Interviewer: The target is a Knr4/Smi1-like domain-containing protein from Bacteroidota.

Target sequence: MKEQTIKNIVDFHLKKWVDNELNSTPIDVEPDMADPNQDKNEEWRNWFPIDSKVTDAEIEEMENRIGHKFPSDYKTFLKHKHFYELQISEASFCEHPLNTWRASLTEMIFDGYPTEFLIDKGYIPFINWSDWGLLCFDTNRNKDDKNYPVVLWDHENANEFQDFSKDFYDLITKLDE

Starting minibinder: MSELAELLFMKLRSLERKARKFGHHHHHHHRHRFRRLRRMLRSMARDPNDVEELREFYEEMKEEYNEAIEEAEREQ

Structure prediction before any mutation:
Amino acid sequence: MKEQTIKNIVDFHLKKWVDNELNSTPIDVEPDMADPNQDKNEEWRNWFPIDSKVTDAEIEEMENRIGHKFPSDYKTFLKHKHFYELQISEASFCEHPLNTWRASLTEMIFDGYPTEFLIDKGYIPFINWSDWGLLCFDTNRNKDDKNYPVVLWDHENANEFQDFSKDFYDLITKLDE
Amino acid sequence: MSELAELLFMKLRSLERKARKFGHHHHHHHRHRFRRLRRMLRSMARDPNDVEELREFYEEMKEEYNEAIEEAEREQ
């Protein structure tokens, strides 16, 4: 089932990150995601994934803010786990902490690269690709079922987009291969 | 390249991205280390010693990040 496959992939890569002791960040970690056993004097804070508390109302608020609907498979992703880092292949997913995930996604969409190349043209950035690109939903296609293609944007070629995957499900399964 | 080495590389890339905002005059130093890291990963054979070297480099980069934050706070 597609929903369970998405969840399993996310769980696998979050577990791998934690098992290899990479689950730390130099910024403050929200208490419900923090390591309760960590020495409070340590500068880098350990964090752990928790079950997502994202609601449909919060997703709808983000959709209204950006002017587009998210794909249902991406909503499954948003409602599965909170995390500070999720890395799969060259994809660095947008930070998704308990109380600030909307601010993080808003920043990627509106305050990162110039919007005239991206959201103003119907491209929703949602993943940092490598150290130079963004993966975006192309809302200009497949509008009826909102199963948007994913495109790759190169910040050095701002008017060009490369087809990357058929949709979010195709994306995350390709990344996991 | 070992799976752990790839994870460490991903973490170092993420750290470099986060560090960029703390000092433009330090930017070239971080870029140089990141480029060196990429070359190391491409040339490494799968070997426990290679992974240990990457982990030591990761700890060094964490320390440089902490120092960059402290320097930025003093320059306010």

Designer: All structures and binding outcomes here are computed predictions, not measurements.

Interviewer: The first step is L7->M. In the binder's first helix, L7 rests against target K16, W17 and N20. What happens?

Designer: Predicted binding is essentially unchanged, so the starting design remains the incumbent. Methionine keeps those contacts and reaches target L22, while binder R13 loses touch with target D131. Either hydrophobic side chain seems to suit this spot.

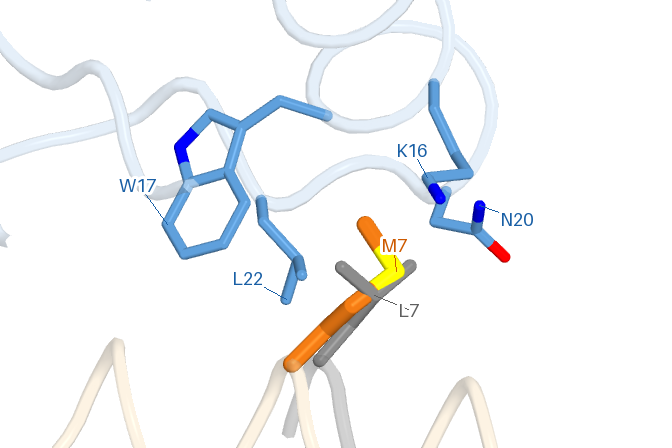
L7->M beside target K16, W17, N20 and L22, with the old side chain gray, the new one orange and target residues blue. These views use one predicted model apiece and draw its polar contacts as dashes; the text follows the consensus of the predictions, so the two can differ.

Interviewer: And K11->M? This first-helix lysine lies against target W17, L22 and E85, hydrogen-bonds to the backbone of L22 and S24, and forms a salt bridge with E85.

Designer: It ranks far lower, with no reliable bound arrangement. Methionine resembles lysine's stalk but lacks the charged tip, which probably anchors the helix.

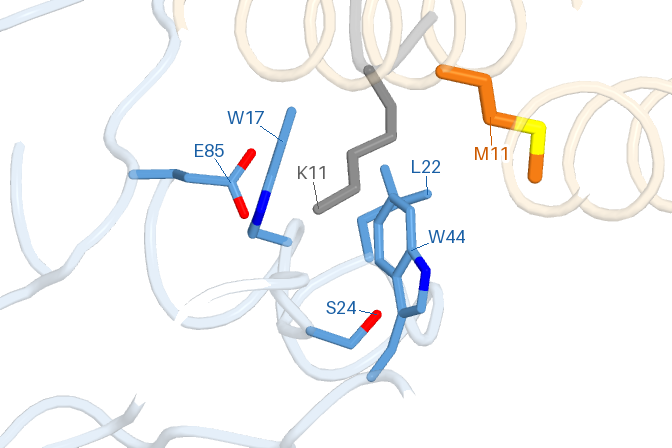
K11->M with target W17, L22, S24, W44 and E85.

Interviewer: What about L8->Q, where the leucine only grazes target L22?

Designer: Predicted binding is weaker. Glutamine grazes L22 too, so the contacts don't explain the drop.

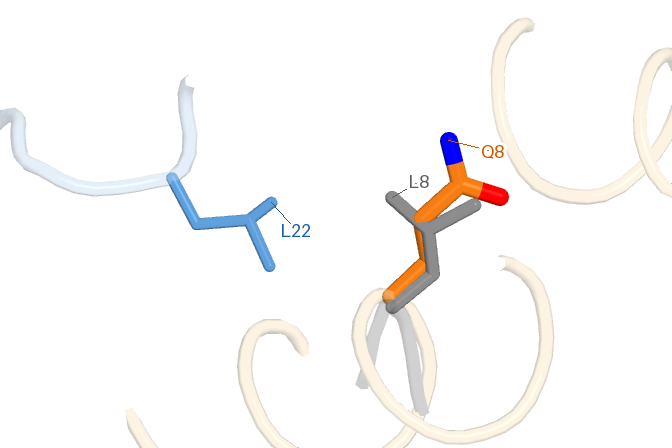
L8->Q near target L22.

Interviewer: E3->Q changes a first-helix glutamate that leans on target K16 and pairs with its charge.

Designer: The ranking holds level, and the incumbent stays. Glutamine still touches K16, and binder S14 gains a hydrogen bond to target Q87. The lost salt bridge looks dispensable.

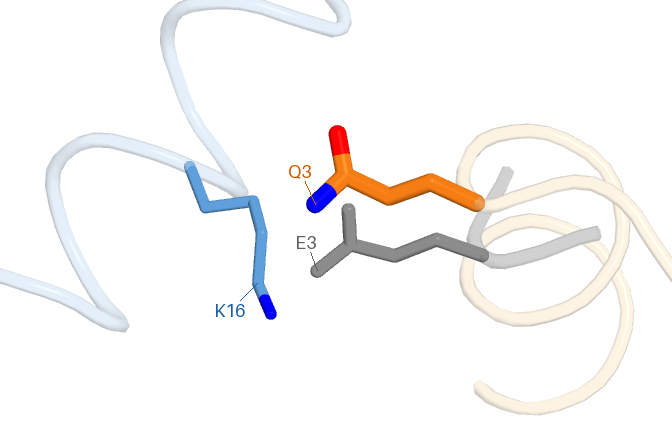
E3->Q beside target K16.

Interviewer: Then E3->L/E70->K? E3 pairs with target K16, while E70, in the third helix, sits near the like charge of target E43.

Designer: Predicted binding is about the same, so neither is kept. K70 forms a salt bridge with E43, but L3 only brushes target K16 and N20, and binder L7 loses K16. The effects may cancel, or both may be small.

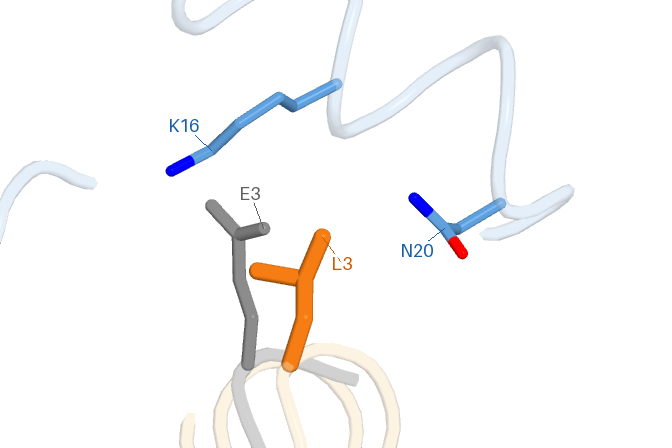
E3->L with target K16 and N20.

Interviewer: How does L8->Q/L15->Q fare? L8 skims target L22, and L15, further along that helix, presses on target W44.

Designer: It ranks far lower, and the binder cannot be placed with confidence. L8->Q alone costs less, suggesting that a polar amide at 15 is a poor partner for the tryptophan ring.

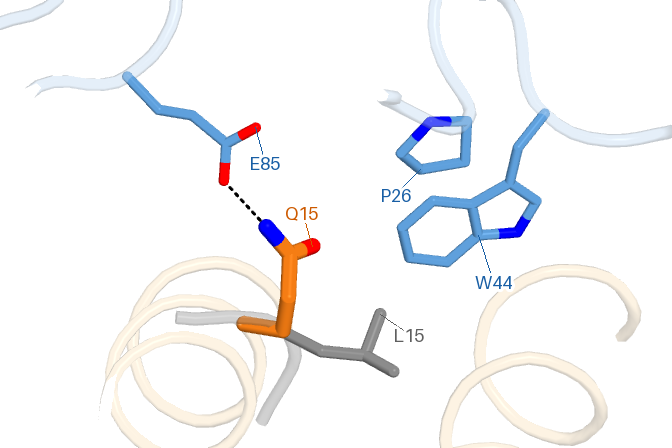
L15->Q with target P26, W44 and E85.

Interviewer: K11->I replaces the lysine that bonds to target E85 and the L22 and S24 backbone.

Designer: Predicted binding is much weaker, with no dependable pose. Like methionine, isoleucine offers neither charge nor side-chain hydrogen bonds, the likely cause in both cases.

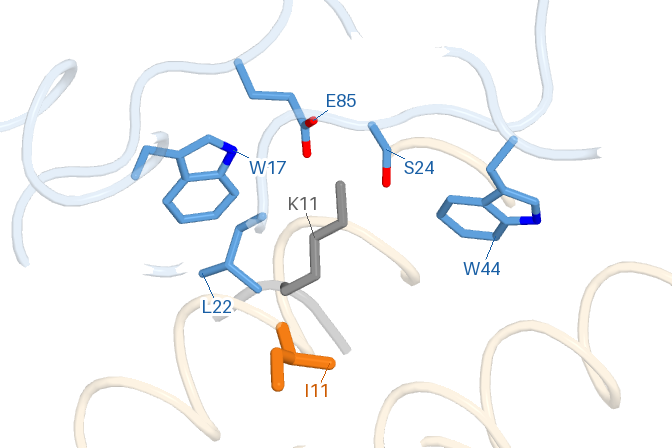
K11->I with target W17, L22, S24, W44 and E85.

Interviewer: Take L8->A/R55->A. L8 lightly touches target L22, as third-helix R55 does target N20.

Designer: There is no real change in rank, and neither carries forward. The alanines make no steady target contact. Binder S14 gains a hydrogen bond to target E85, while binder L4 leaves target N20 and the R13 bridge to target E90 disappears. Neither large side chain seems essential.

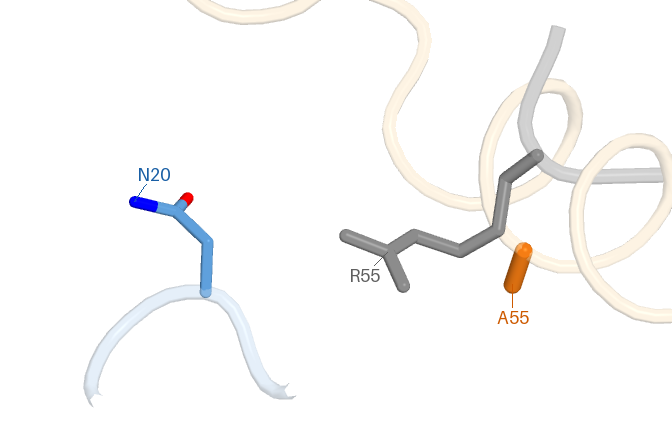
R55->A near target N20.

Interviewer: What does K62->W do? That third-helix lysine lies against target W44.

Designer: It ranks lower, although tryptophan keeps W44 and adds target P26. The contacts don't account for this; perhaps a rigid ring fits less comfortably than a flexible, charged chain.

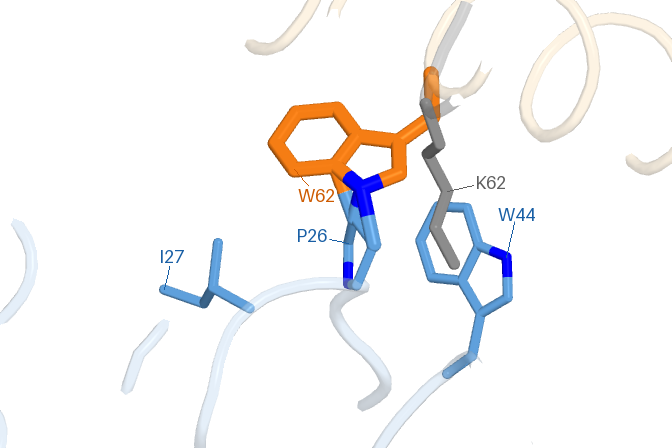
K62->W with target P26, I27 and W44, the old binder laid onto the new pose.

Interviewer: Consider L7->E/F34->H. L7 sits on target K16, W17 and N20; F34, in the second helix, has no stable target contact.

Designer: Predicted binding is far weaker, and no convincing complex emerges. Burying a charge against W17 could be costly, but replacing F34 could also disturb the binder's fold. This step cannot separate them.

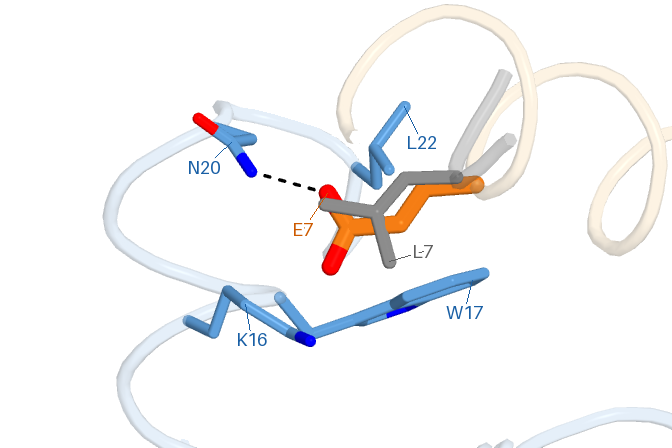
L7->E with target K16, W17, N20 and L22.

Interviewer: And Y65->E, where the third-helix tyrosine covers target P26 and W44?

Designer: That design ranks lower. Glutamate retains W44 but loses P26, suggesting that the broad aromatic ring better suits this nonpolar patch.

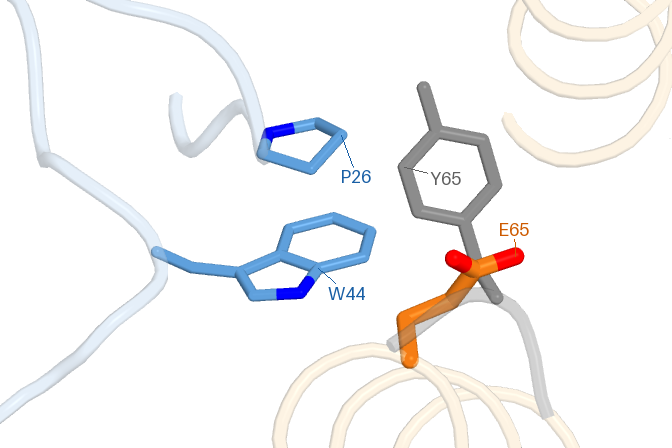
Y65->E beside target P26 and W44.

Interviewer: R55->E/K62->Y alters the arginine brushing target N20 and the lysine on target W44.

Designer: Predicted binding is weaker. Y62 still meets W44, but E55 has no steady contact. The first helix gains hydrogen bonds to target E85 and N128 while losing packing on K16, N20 and D131. The result echoes tryptophan at 62, though either substitution could be responsible.

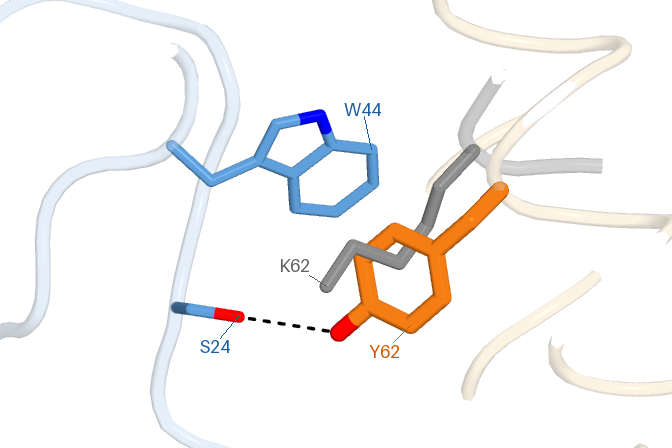
K62->Y with target S24 and W44.

Interviewer: What comes of L8->D, at the leucine just touching target L22?

Designer: It ranks far lower and yields no trustworthy pose. So slight a contact hardly explains that. Aspartate may destabilize the helix or sit badly in nonpolar surroundings.

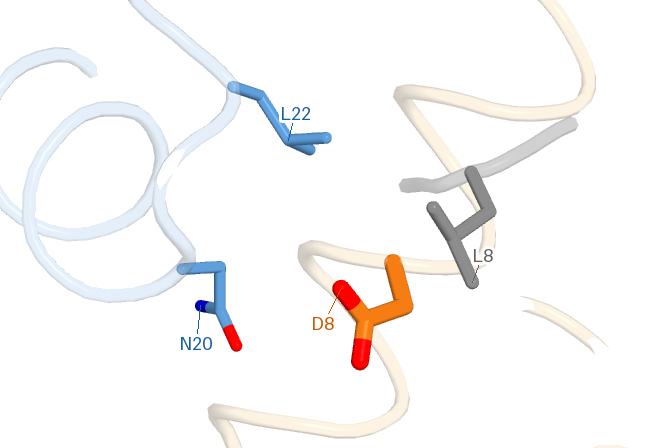
L8->D near target N20 and L22, the variant laid onto the earlier design's pose.

Interviewer: How about K11->E/R38->L? K11 forms a salt bridge with target E85, and second-helix R38 forms one with target D131.

Designer: Predicted binding is much weaker, with the binder's placement uncertain. Glutamate at 11 would face E85 and backbone oxygens that favor a positive group. Losing K11 is already enough to do this much damage, so the share of R38->L is unknown.

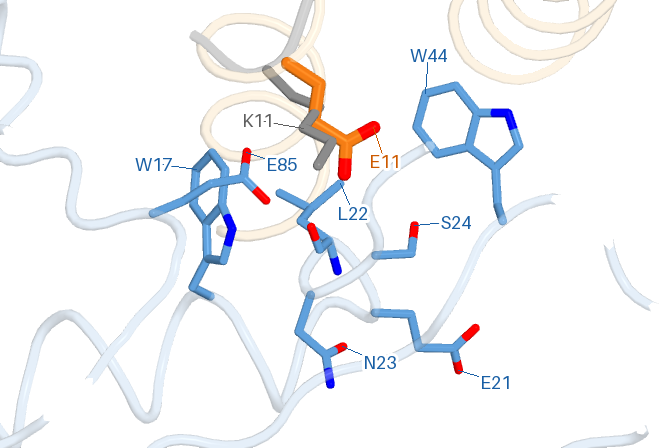
K11->E with target W17, E21, L22, N23, S24, W44 and E85, the variant laid onto the earlier design's pose.

Interviewer: M10->Q changes a first-helix methionine nestled against target W17, Q87 and S89.

Designer: Predicted binding is stronger, and this becomes the incumbent. Glutamine keeps W17 and Q87 and hydrogen-bonds to the S89 backbone. Binder S14 and K18 also engage target E85, though some packing elsewhere is lost. The amide probably helps by satisfying a backbone group that methionine could only lie against.

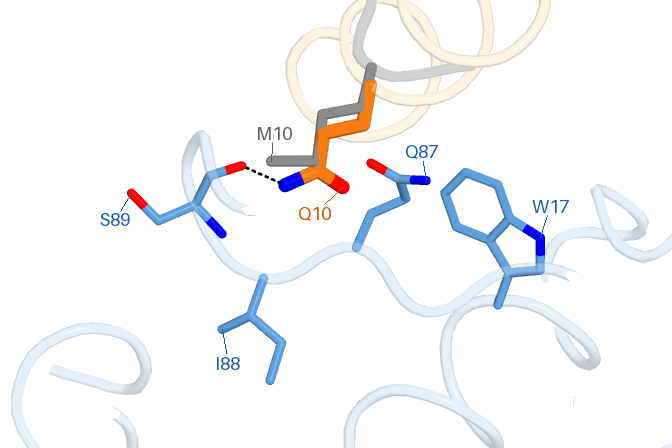
M10->Q with target W17, Q87, I88 and S89.

Interviewer: On that incumbent, what about L8->K? The leucine still only skims target L22.

Designer: It ranks far lower. Lysine makes no lasting target contact, and the small shifts elsewhere don't explain the fall. With glutamine and aspartate also lower, and alanine tolerated alongside R55->A, position 8 seems to prefer nonpolar side chains.

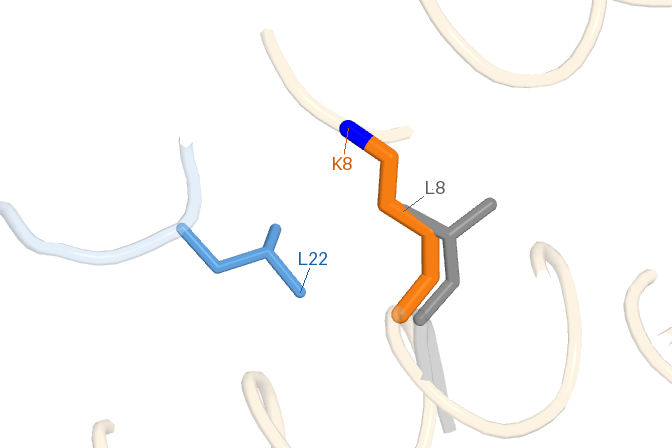
L8->K near target L22.

Interviewer: R33->S/M40->R changes second-helix residues with no steady hold on the target.

Designer: The pair ranks higher and joins Q10 in the new incumbent. Neither new residue makes steady contact. Binder L4 and R55 now pack against target N20, with R55 hydrogen-bonding to its backbone, while the K18 bridge to target E85 and some other packing go. The benefit is presumably indirect and cannot be assigned to either substitution.

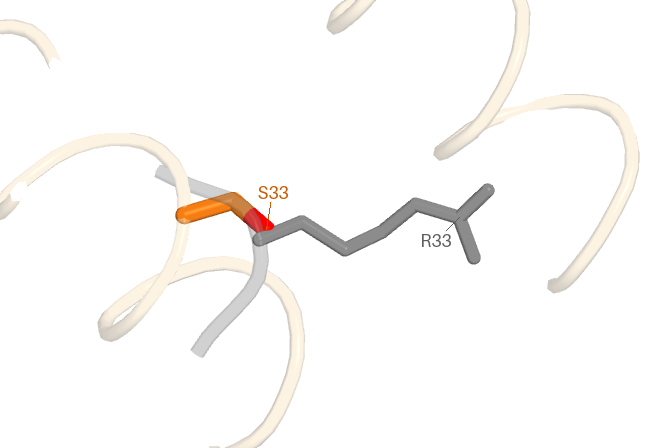
R33->S, the old binder laid onto the new pose, with no target residue close enough to draw.

Interviewer: And H32->A/Q76->R? H32 is in the second helix and Q76 ends the chain; neither holds the target.

Designer: Predicted binding stays about level, so the incumbent stands. The replacements make no steady contact either, which fits the lack of effect.

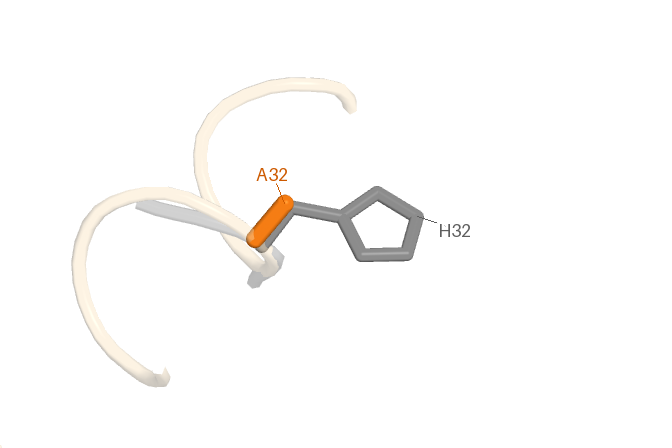
H32->A, with no target residue close enough to draw.

Interviewer: Which design is best overall?

Designer: The one carrying M10->Q/R33->S/M40->R. It ranks far higher than the start, with a confidently predicted interface.

Final sequence: MSELAELLFQKLRSLERKARKFGHHHHHHHRHSFRRLRRRLRSMARDPNDVEELREFYEEMKEEYNEAIEEAEREQ

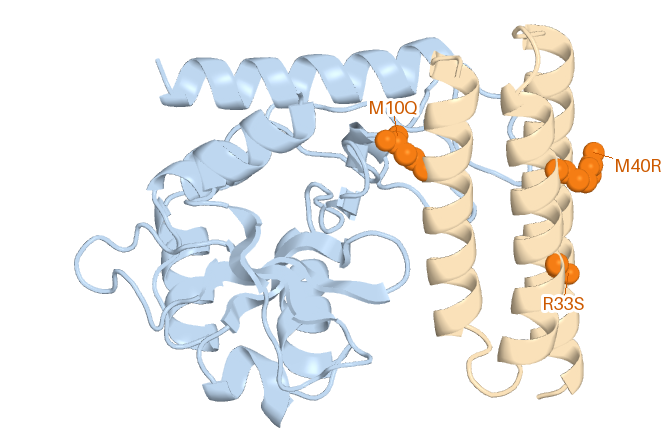
The final complex, target pale blue and binder pale orange, with side chains that differ from the start as orange spheres.

Interviewer: What does this target want from a binder?

Designer: The predictions favor an interface led by the first helix. They favor lysine at 11, bonding to target E85 and the L22 and S24 backbone, flanked by leucine or methionine at 7 and glutamine at 10, which reaches the target's S89 backbone. Binder R17, K18 and K21 add polar links to target S92, E95 and E107, though their importance is untested.

Around target W44, they favor leucine at 15, lysine at 62 and an aromatic ring at 65 that also covers target P26. The charge at binder position 3 appears optional.

They disfavor replacing K11, placing polar or charged residues at 8, tryptophan at 62 and glutamate at 65. Glutamate at 7, glutamine at 15 and tyrosine at 62 are also suspect, though each appears only alongside another substitution.